# Mutational analysis of a minibinder against a Roseateles FliG-domain protein

The target was a protein from Roseateles annotated as containing the C-terminal domain of the flagellar motor switch protein FliG. The site was a largely helical surface where arginines bordered a hydrophobic patch, and the binder was a three-helix miniprotein of 69 residues.

Target sequence: MKYPRKTDSGREALRLRDPALSARDRQILVLANGERAFQELAGMVGLGGAAAMERLAELGFLSIEWPAATSPSAEVSAAEARPDPQPEAPAPERRSSAAAKMYLIDMLAMIRGPEASTLAALVHGSRSETELLDRLEPVLERIAQLTRPSYALRICQHLQTLLPQSAQARLAALAQGLEQEHLSLP

Starting binder sequence: SDELKESFLLEFQDMMVPFGISPEDPRYERLKRRFMRLARRSYERLGEEFDKEKVIEIGYLHLYDIINQ

Predicted structure:
């Protein structure tokens, strides 16, 4: 139920590598963005994670409070999300599945939440253009759900500039499907 | 660039402590290469949108998933 979030002091202590912070303390602060439950976060950083979080809260580096129903999630979706980031096309000197894969992983790195890392692992694990394309449909649909259909559409359109001509029919079909979702009522 | 690379190496070393993975572990160098590649790609590809703290968070989550497979 509690969702730990690092404070401004905690962020500064991370930046300065404050000697009061152990390596475990620093990893707690890295992960503490208000999106993970206390028990989940404590399990991710090993034995003693819960005690370390309480200590960090006493030092003022961490806030461990009941999630306000409106505070982090409602305002994040309305105020803090960058509206429709518009990635600049990298120089299209070569078309390759490796370039497309790296672009997609980079875009996933900008999405909040644990599901983005799962999607990045799926993309990273692809070994061929065909396998990447097979995974793209569910990945792009999930990105649209986690963010907006228009963001997934922009990613798909950029992938068209990075992938070879053999991939273009599949990418066009994906873009068309995302375009219909973007224009349709929820 | 060299300062940023050293900074990411320190962050990687910190990540390995909660995982219980020492430099003698045969996975250590592979995990380091993966994290440093993510950091480099993010720096090169995101430009002004580059966010070091976000890269560290994503890197931790990726390595956590790999280690706990």
């Amino acid at each position: 139920m509690k969702y730990p979030r690092k404070t401004d002091s905690g962020r500064e202590a991370l930046r300065l590598r404050d000697p009061a912070l152990s390596a475990r303390d620093r990893q707690i602060l890295v992960l503490a963005n208000g999106e993970r439950a206390f028990q989940e976060l404590a399990g991710m950083v090993g034995l003693g994670g819960a005690a370390a979080m309480e200590r960090l809260a006493e030092l003022g580096f961490l806030s461990i409070e009941w999630p306000a129903a409106t505070s982090p999630s409602a305002e994040v979706s309305a105020a803090e999300a960058r509206p429709d980031p518009q990635p600049e096309a990298p120089a299209p000197e070569r078309r390759s599945s490796a370039a497309a894969k790296m672009y997609l992983i980079d875009m996933l790195a900008m999405i909040r939440g644990p599901e983005a890392s799962t999607l990045a692992a799926l993309v990273h694990g692809s070994r061929s253009e065909t396998e990447l394309l097979d995974r793209l449909e569910p990945v792009l649909e999930r990105i649209a759900q986690l963010t907006r259909p228009s963001y997934a559409l922009r990613i798909c359109q950029h992938l068209q500039t990075l992938l070879p001509q053999s991939a273009q029919a599949r990418l066009a079909a994906l873009a068309q499907g995302l375009e219909q979702e973007h224009l349709s009522l929820p | 660039s060299d300062e940023l690379k050293e900074s990411f190496l320190l962050e990687f070393q910190d990540m390995m402590v909660p995982f219980g993975i020492s430099p003698e572990d045969p996975r250590y160098e592979r995990l380091k290469r993966r994290f440093m590649r993510l950091a480099r790609r993010s720096y090169e590809r995101l430009g002004e949108e580059f966010d070091k703290e976000k890269v560290i968070e994503i890197g931790y989550l990726h390595l956590y998933d790999i280690i706990n497979q």

In binder helix 1, E11 formed a salt bridge with target R17, and D14 with target R17 and R26. In helix 3, E57 paired with target R36, while I56, Y60, L61 and Y64 covered the target's hydrophobic patch of V30, L31 and M44.

All structures and outcomes described here were predicted by computation rather than measured. Each mutant was compared with its parent, the best design at that point.

## 1. E11D, R45G and Y60F

Together, E11D, R45G and Y60F gave a large predicted gain. Binder D11 kept the salt bridge to target R17, and position 45 had no stable contact before or after. Binder Y60 had rested against target Q27 and L31 and hydrogen-bonded to the M44 backbone; F60 gave up that bond and packed against all of these residues. The binder also shifted, bringing its D14 against target R26 and Q27. Phenylalanine may have suited this largely nonpolar patch better, although its effect was not isolated. This mutant became the parent.

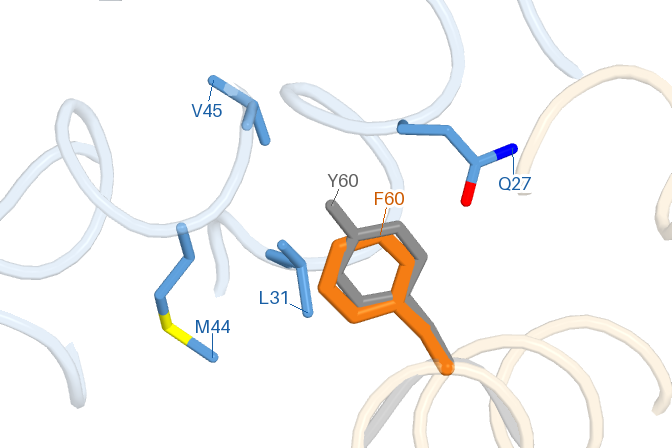
Y60F beside target Q27, L31, M44 and V45, with the old side chain in gray, the new one in orange and target residues in blue. In every panel, a dashed line is a polar contact in that particular model; some don't hold up in repeat predictions, and the text doesn't count them.

## 2. L46W and Y64V

A large predicted loss followed L46W and Y64V. In the parent, binder L46 lay against target M110 and binder Y64 against target M44, but the mutant could not be placed reliably on the target. Tryptophan may have been a poor fit at the first site, or valine too short for the second. The parent was retained.

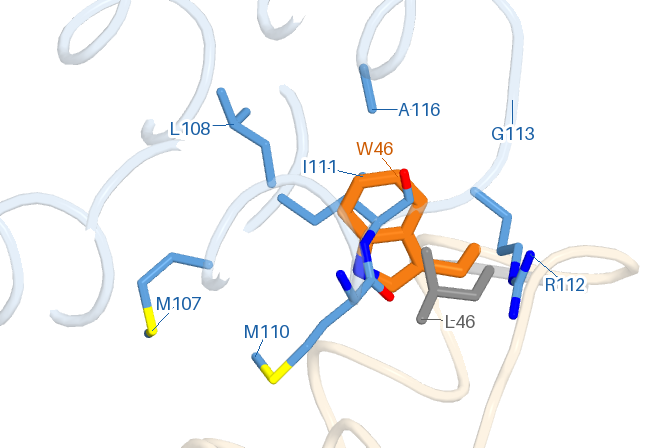
L46W overlaid on the parent's pose, near target M107, M110, I111 and R112.

## 3. D11L and R41E

Combining D11L with R41E produced a large predicted loss. No dependable binding geometry emerged. Leucine could not reproduce the salt bridge from binder D11 to target R17, which offered a plausible cause. R41E also reversed the charge of a binder residue that had only grazed target Y151, and its contribution could not be separated.

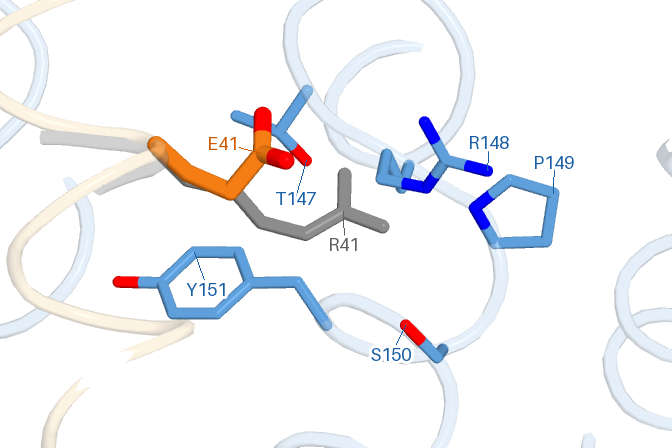
R41E superimposed on the parent's pose, beside target T147, R148, S150 and Y151.

## 4. L46S and I58A

The mutations L46S and I58A led to a predicted loss. Binder L46 and I58 had both packed against target M110, with I58 also reaching target D106. Neither smaller replacement held a stable contact, and the binder moved so that its L61 met target R36. That contact apparently did not compensate for the hydrophobic packing removed.

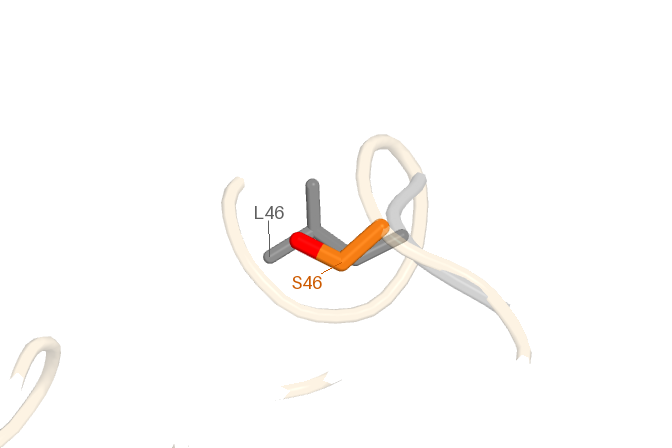
L46S, with the parent overlaid on the mutant's pose and no target residue near enough to be drawn.

## 5. R41A and F60N

With R41A and F60N, the predicted loss was large. The binder's placement became uncertain. Alanine shortened a side chain with only a marginal contact to target Y151, whereas asparagine replaced the ring that had covered target Q27, L31 and M44. A small polar residue on that patch seemed the likelier cause, though neither mutation was tested alone.

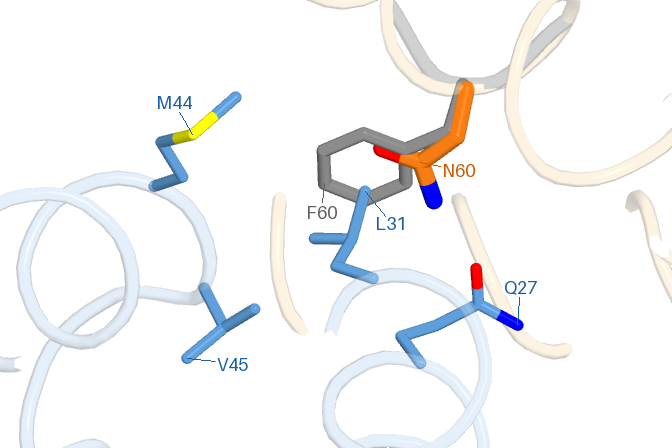
F60N laid over the parent's pose, facing target Q27, L31, M44 and V45.

## 6. E49D and F60Y

E49D and the reversion F60Y caused a large predicted loss. In a binder loop, the shorter D49 lost the contact E49 had made with target R112. Binder Y60 recovered its hydrogen bond to the target M44 backbone but no longer packed against that residue, and binder D14 moved off target Q27. Regaining a hydrogen bond was thus no guarantee of improvement, perhaps because a hydroxyl must shed water to form one.

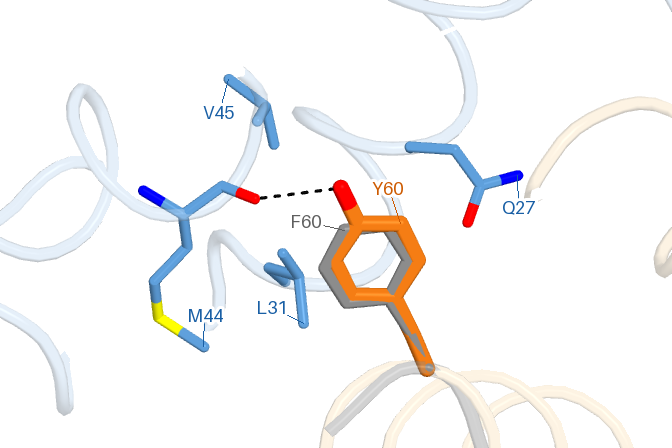
F60Y in the mutant's pose, next to target Q27, L31, M44 and V45.

## 7. L61V, H62F and Y64L

The helix 3 mutations L61V, H62F and Y64L brought a large predicted loss. In the parent, L61 had brushed target L31, R36 and M44, H62 had leaned on target Y103 and M107, and Y64 on target M44. Reshaping these neighbours together may have spoiled the fit of the helix, but without a reliable model of the complex the cause remained open.

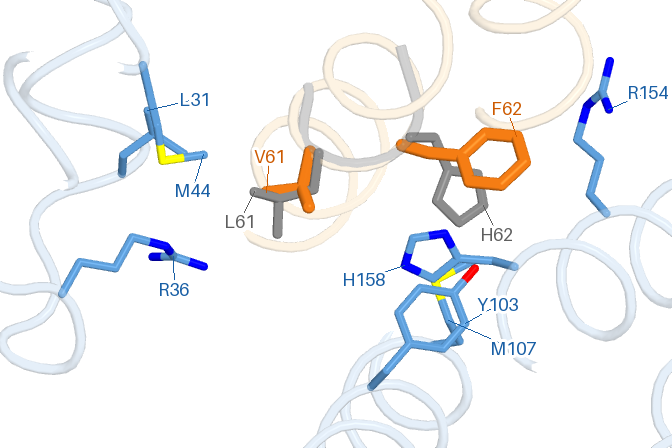
H62F and L61V overlaid on the parent's pose, among target L31, R36, M44, Y103 and M107.

## 8. D14Q, R41F and E57F

The mutant carrying D14Q, R41F and E57F showed a large predicted loss. It had no well-defined position on the target. Binder D14 had formed salt bridges with target R17 and R26, while binder E57 had paired with target R36 and hydrogen-bonded to N33. Removing both carboxylates probably cost charge complementarity with this arginine-rich surface; the effect of R41F was unknown.

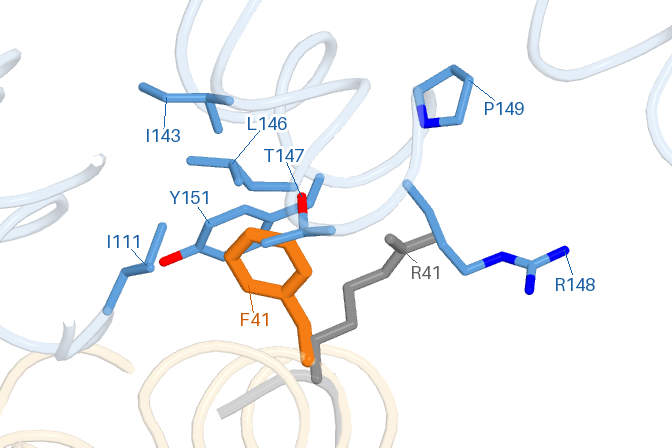
R41F placed on the parent's pose, near target L146, T147, R148 and Y151.

## 9. R41W and F60Y

Pairing R41W with F60Y resulted in a predicted loss. Binder W41 packed against target Y103 and H158, where arginine had merely skimmed Y151. Binder Y60 again exchanged packing on target M44 for a backbone hydrogen bond, and binder D14 lost its packing against target R26 and Q27. The loss was smaller than in mutant 6, which could have reflected either the tryptophan contacts or the retention of binder E49.

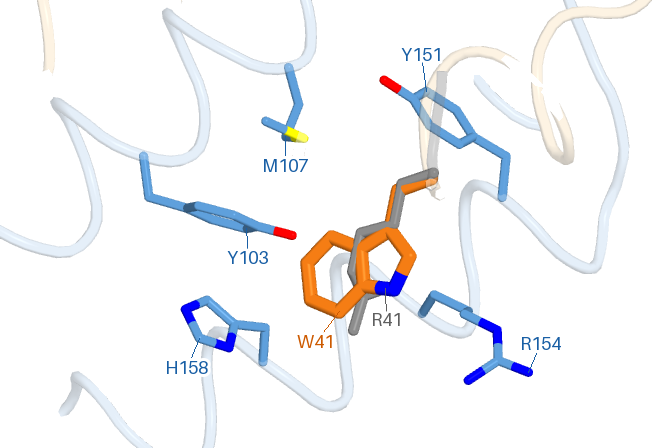
R41W in the mutant's pose, with target Y103, M107, Y151, R154 and H158.

## 10. L10Y, R41M and L46F

L10Y, R41M and L46F yielded a large predicted loss. Binder Y10 stayed against target R17 and added a hydrogen bond to target R26, but neither M41 nor F46 held a contact from helix 2. As the binder shifted, its D14 lost the salt bridge to target R17, and its K52 came close to that same positive residue. These changes may have outweighed the new hydrogen bonding, which also linked binder S7 to target R17.

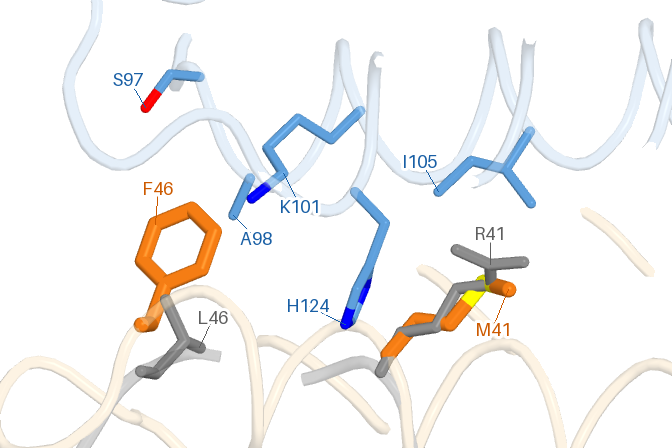
R41M and L46F in the mutant's pose, with target S97, A98, K101, I105 and H124.

## 11. L10Y, M15T and P18R

A large predicted loss accompanied L10Y, M15T and P18R, all in helix 1. The complex could not be modelled with confidence. Binder P18 had sat against target Q27 and V45, with binder M15 lightly touching Q27. A long, positive side chain at position 18 may have been unwelcome near the target's arginines, although L10Y had also been present in the previous loss.

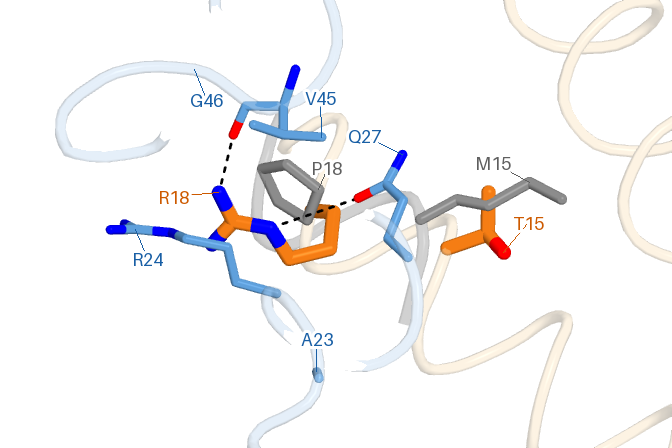
P18R and M15T near target A23, R24, Q27 and V45.

## 12. L46F, E49D and I58V

The conservative mutations L46F, E49D and I58V amounted to a predicted loss. None of the new side chains kept its predecessor's contacts: target M110 for position 46, R112 for position 49, and D106 and M110 for position 58. Binder L10 also slipped off target R17. Side-chain length and shape therefore seemed to matter even when chemical class was preserved.

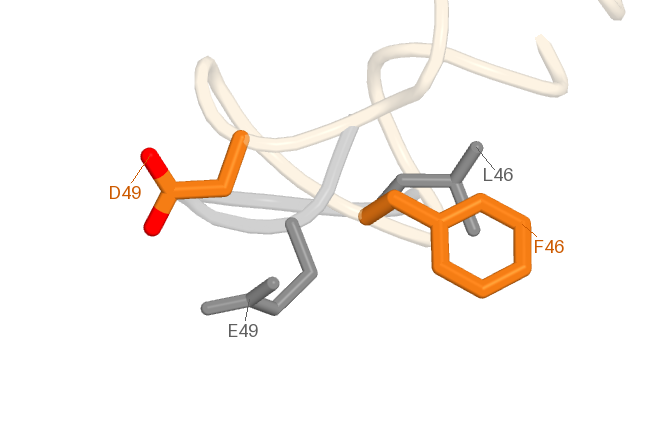
L46F and E49D in the mutant's pose, with no target residue within drawing distance.

## 13. E49D, F60Y and Y64R

For E49D, F60Y and Y64R, the result was a large predicted loss. Binder D49 again failed to hold target R112, and binder R64 only grazed target M44, on which tyrosine had packed. Here binder Y60 both packed against M44 and hydrogen-bonded to its backbone, but lost target Q27. Because E49D and F60Y had already given a large loss together, the cost of Y64R could not be judged.

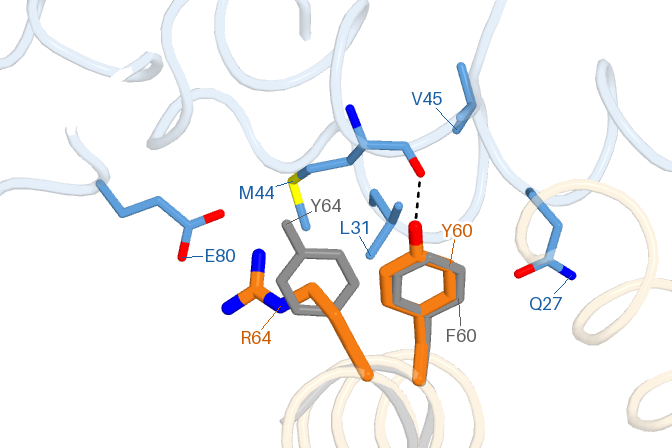
F60Y and Y64R in the mutant's pose, beside target Q27, L31, M44, V45 and E80.

## 14. R41E, S42F and Y64P

Introducing R41E, S42F and Y64P gave a large predicted loss. No trustworthy arrangement of the complex was found. Binder R41 and S42 had made only glancing contact with target Y151 and M110, respectively. Proline removed the ring that had rested on target M44 and, lacking a backbone amide hydrogen, may also have disturbed binder helix 3.

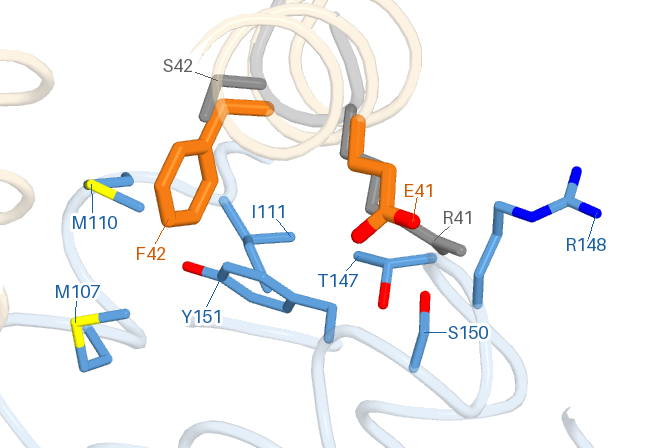
R41E and S42F overlaid on the parent's pose, near target M107, M110, R148 and Y151.

## 15. D11L and L46M

D11L and L46M incurred a large predicted loss. As in mutant 3, which shared D11L, the binder's orientation was unresolved. The recurrence suggested that the salt bridge to target R17 mattered, although methionine might also have fitted target M110 less well than binder L46 had.

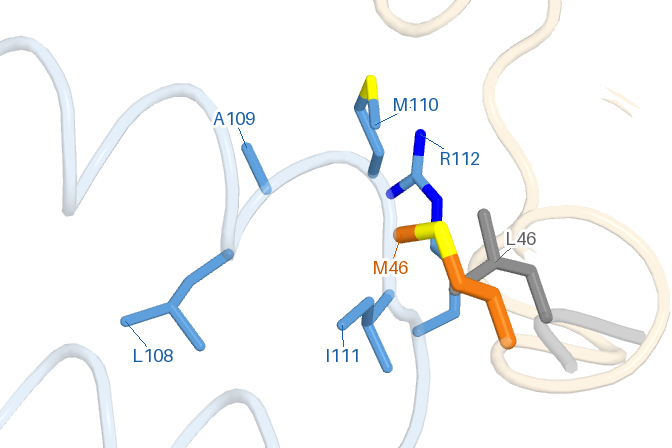
L46M superimposed on the parent's pose, beside target A109, M110, I111 and R112.

## 16. R34A and R41H

R34A and R41H produced a predicted gain. Binder position 34 had no stable contact in either form. H41, replacing an arginine that scarcely reached target Y151, hydrogen-bonded to target Y103 and packed against Y103, M107, R154 and H158. More of binder helix 2 engaged as the pose shifted: R37 met target H158, L38 met target Y103, and E44 formed a salt bridge with target R154.

A compact, mostly neutral ring capable of hydrogen bonding plausibly suited this site, although R34A could have contributed by lowering the positive charge of the helix. Both mutations were carried forward.

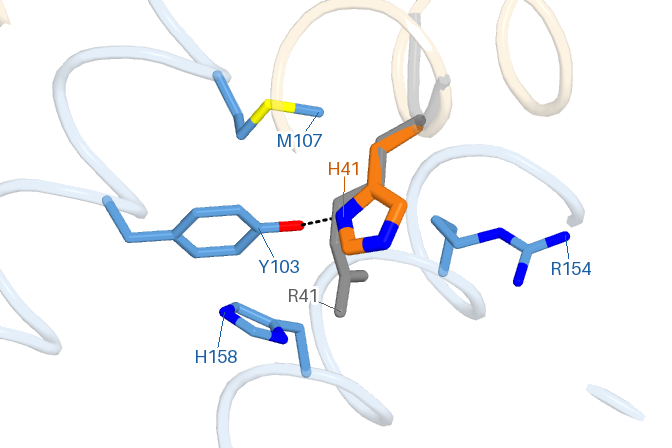
R41H in the mutant's pose, with target Y103, M107, R154 and H158.

## The resulting design

Mutant 16 was the best design overall. It carried E11D, R34A, R41H, R45G and Y60F, showed a large predicted gain over the start, and had a confidently modelled interface.

Final binder sequence: SDELKESFLLDFQDMMVPFGISPEDPRYERLKRAFMRLARHSYEGLGEEFDKEKVIEIGFLHLYDIINQ

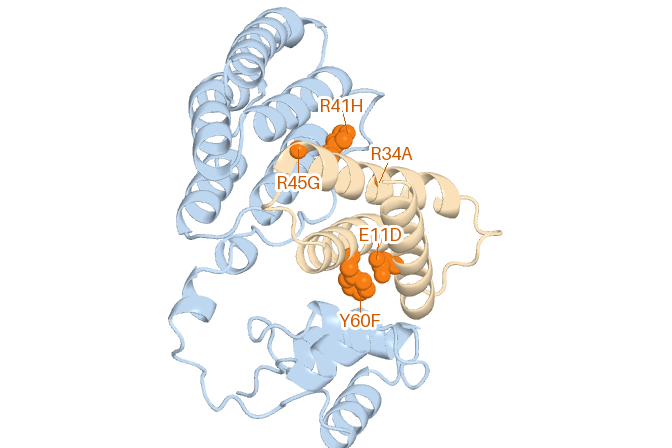
The final complex, with the target in pale blue, the binder in pale orange and side chains that differ from the start as orange spheres.

## What the predictions favored

Since every mutant combined mutations, preferences at single positions remained inferences. The predictions favored acidic binder residues opposite the target's arginines: D11 and D14 at R17, D14 also at R26, E57 at R36, and E44 at R154. On the target's hydrophobic patch they favored phenylalanine at binder position 60, flanked by I56 and Y64, with binder P18 against target Q27 and V45.

A second surface, around target Y103, M107 and H158, was best served by histidine at binder position 41. Nearby, binder I58 and H62 engaged target D106, and I58 also covered M110. Leucine was favored at binder position 46, although in the final model it lay against target T147 and Y151 rather than M110.

The predictions disfavored designs that neutralized binder positions 11, 14 or 57, placed tyrosine or asparagine at 60, shortened E49 or I58, or replaced L46 or Y64. Above all, they favored keeping the acidic residues and close hydrophobic packing of helices 1 and 3 while extending the interface along helix 2.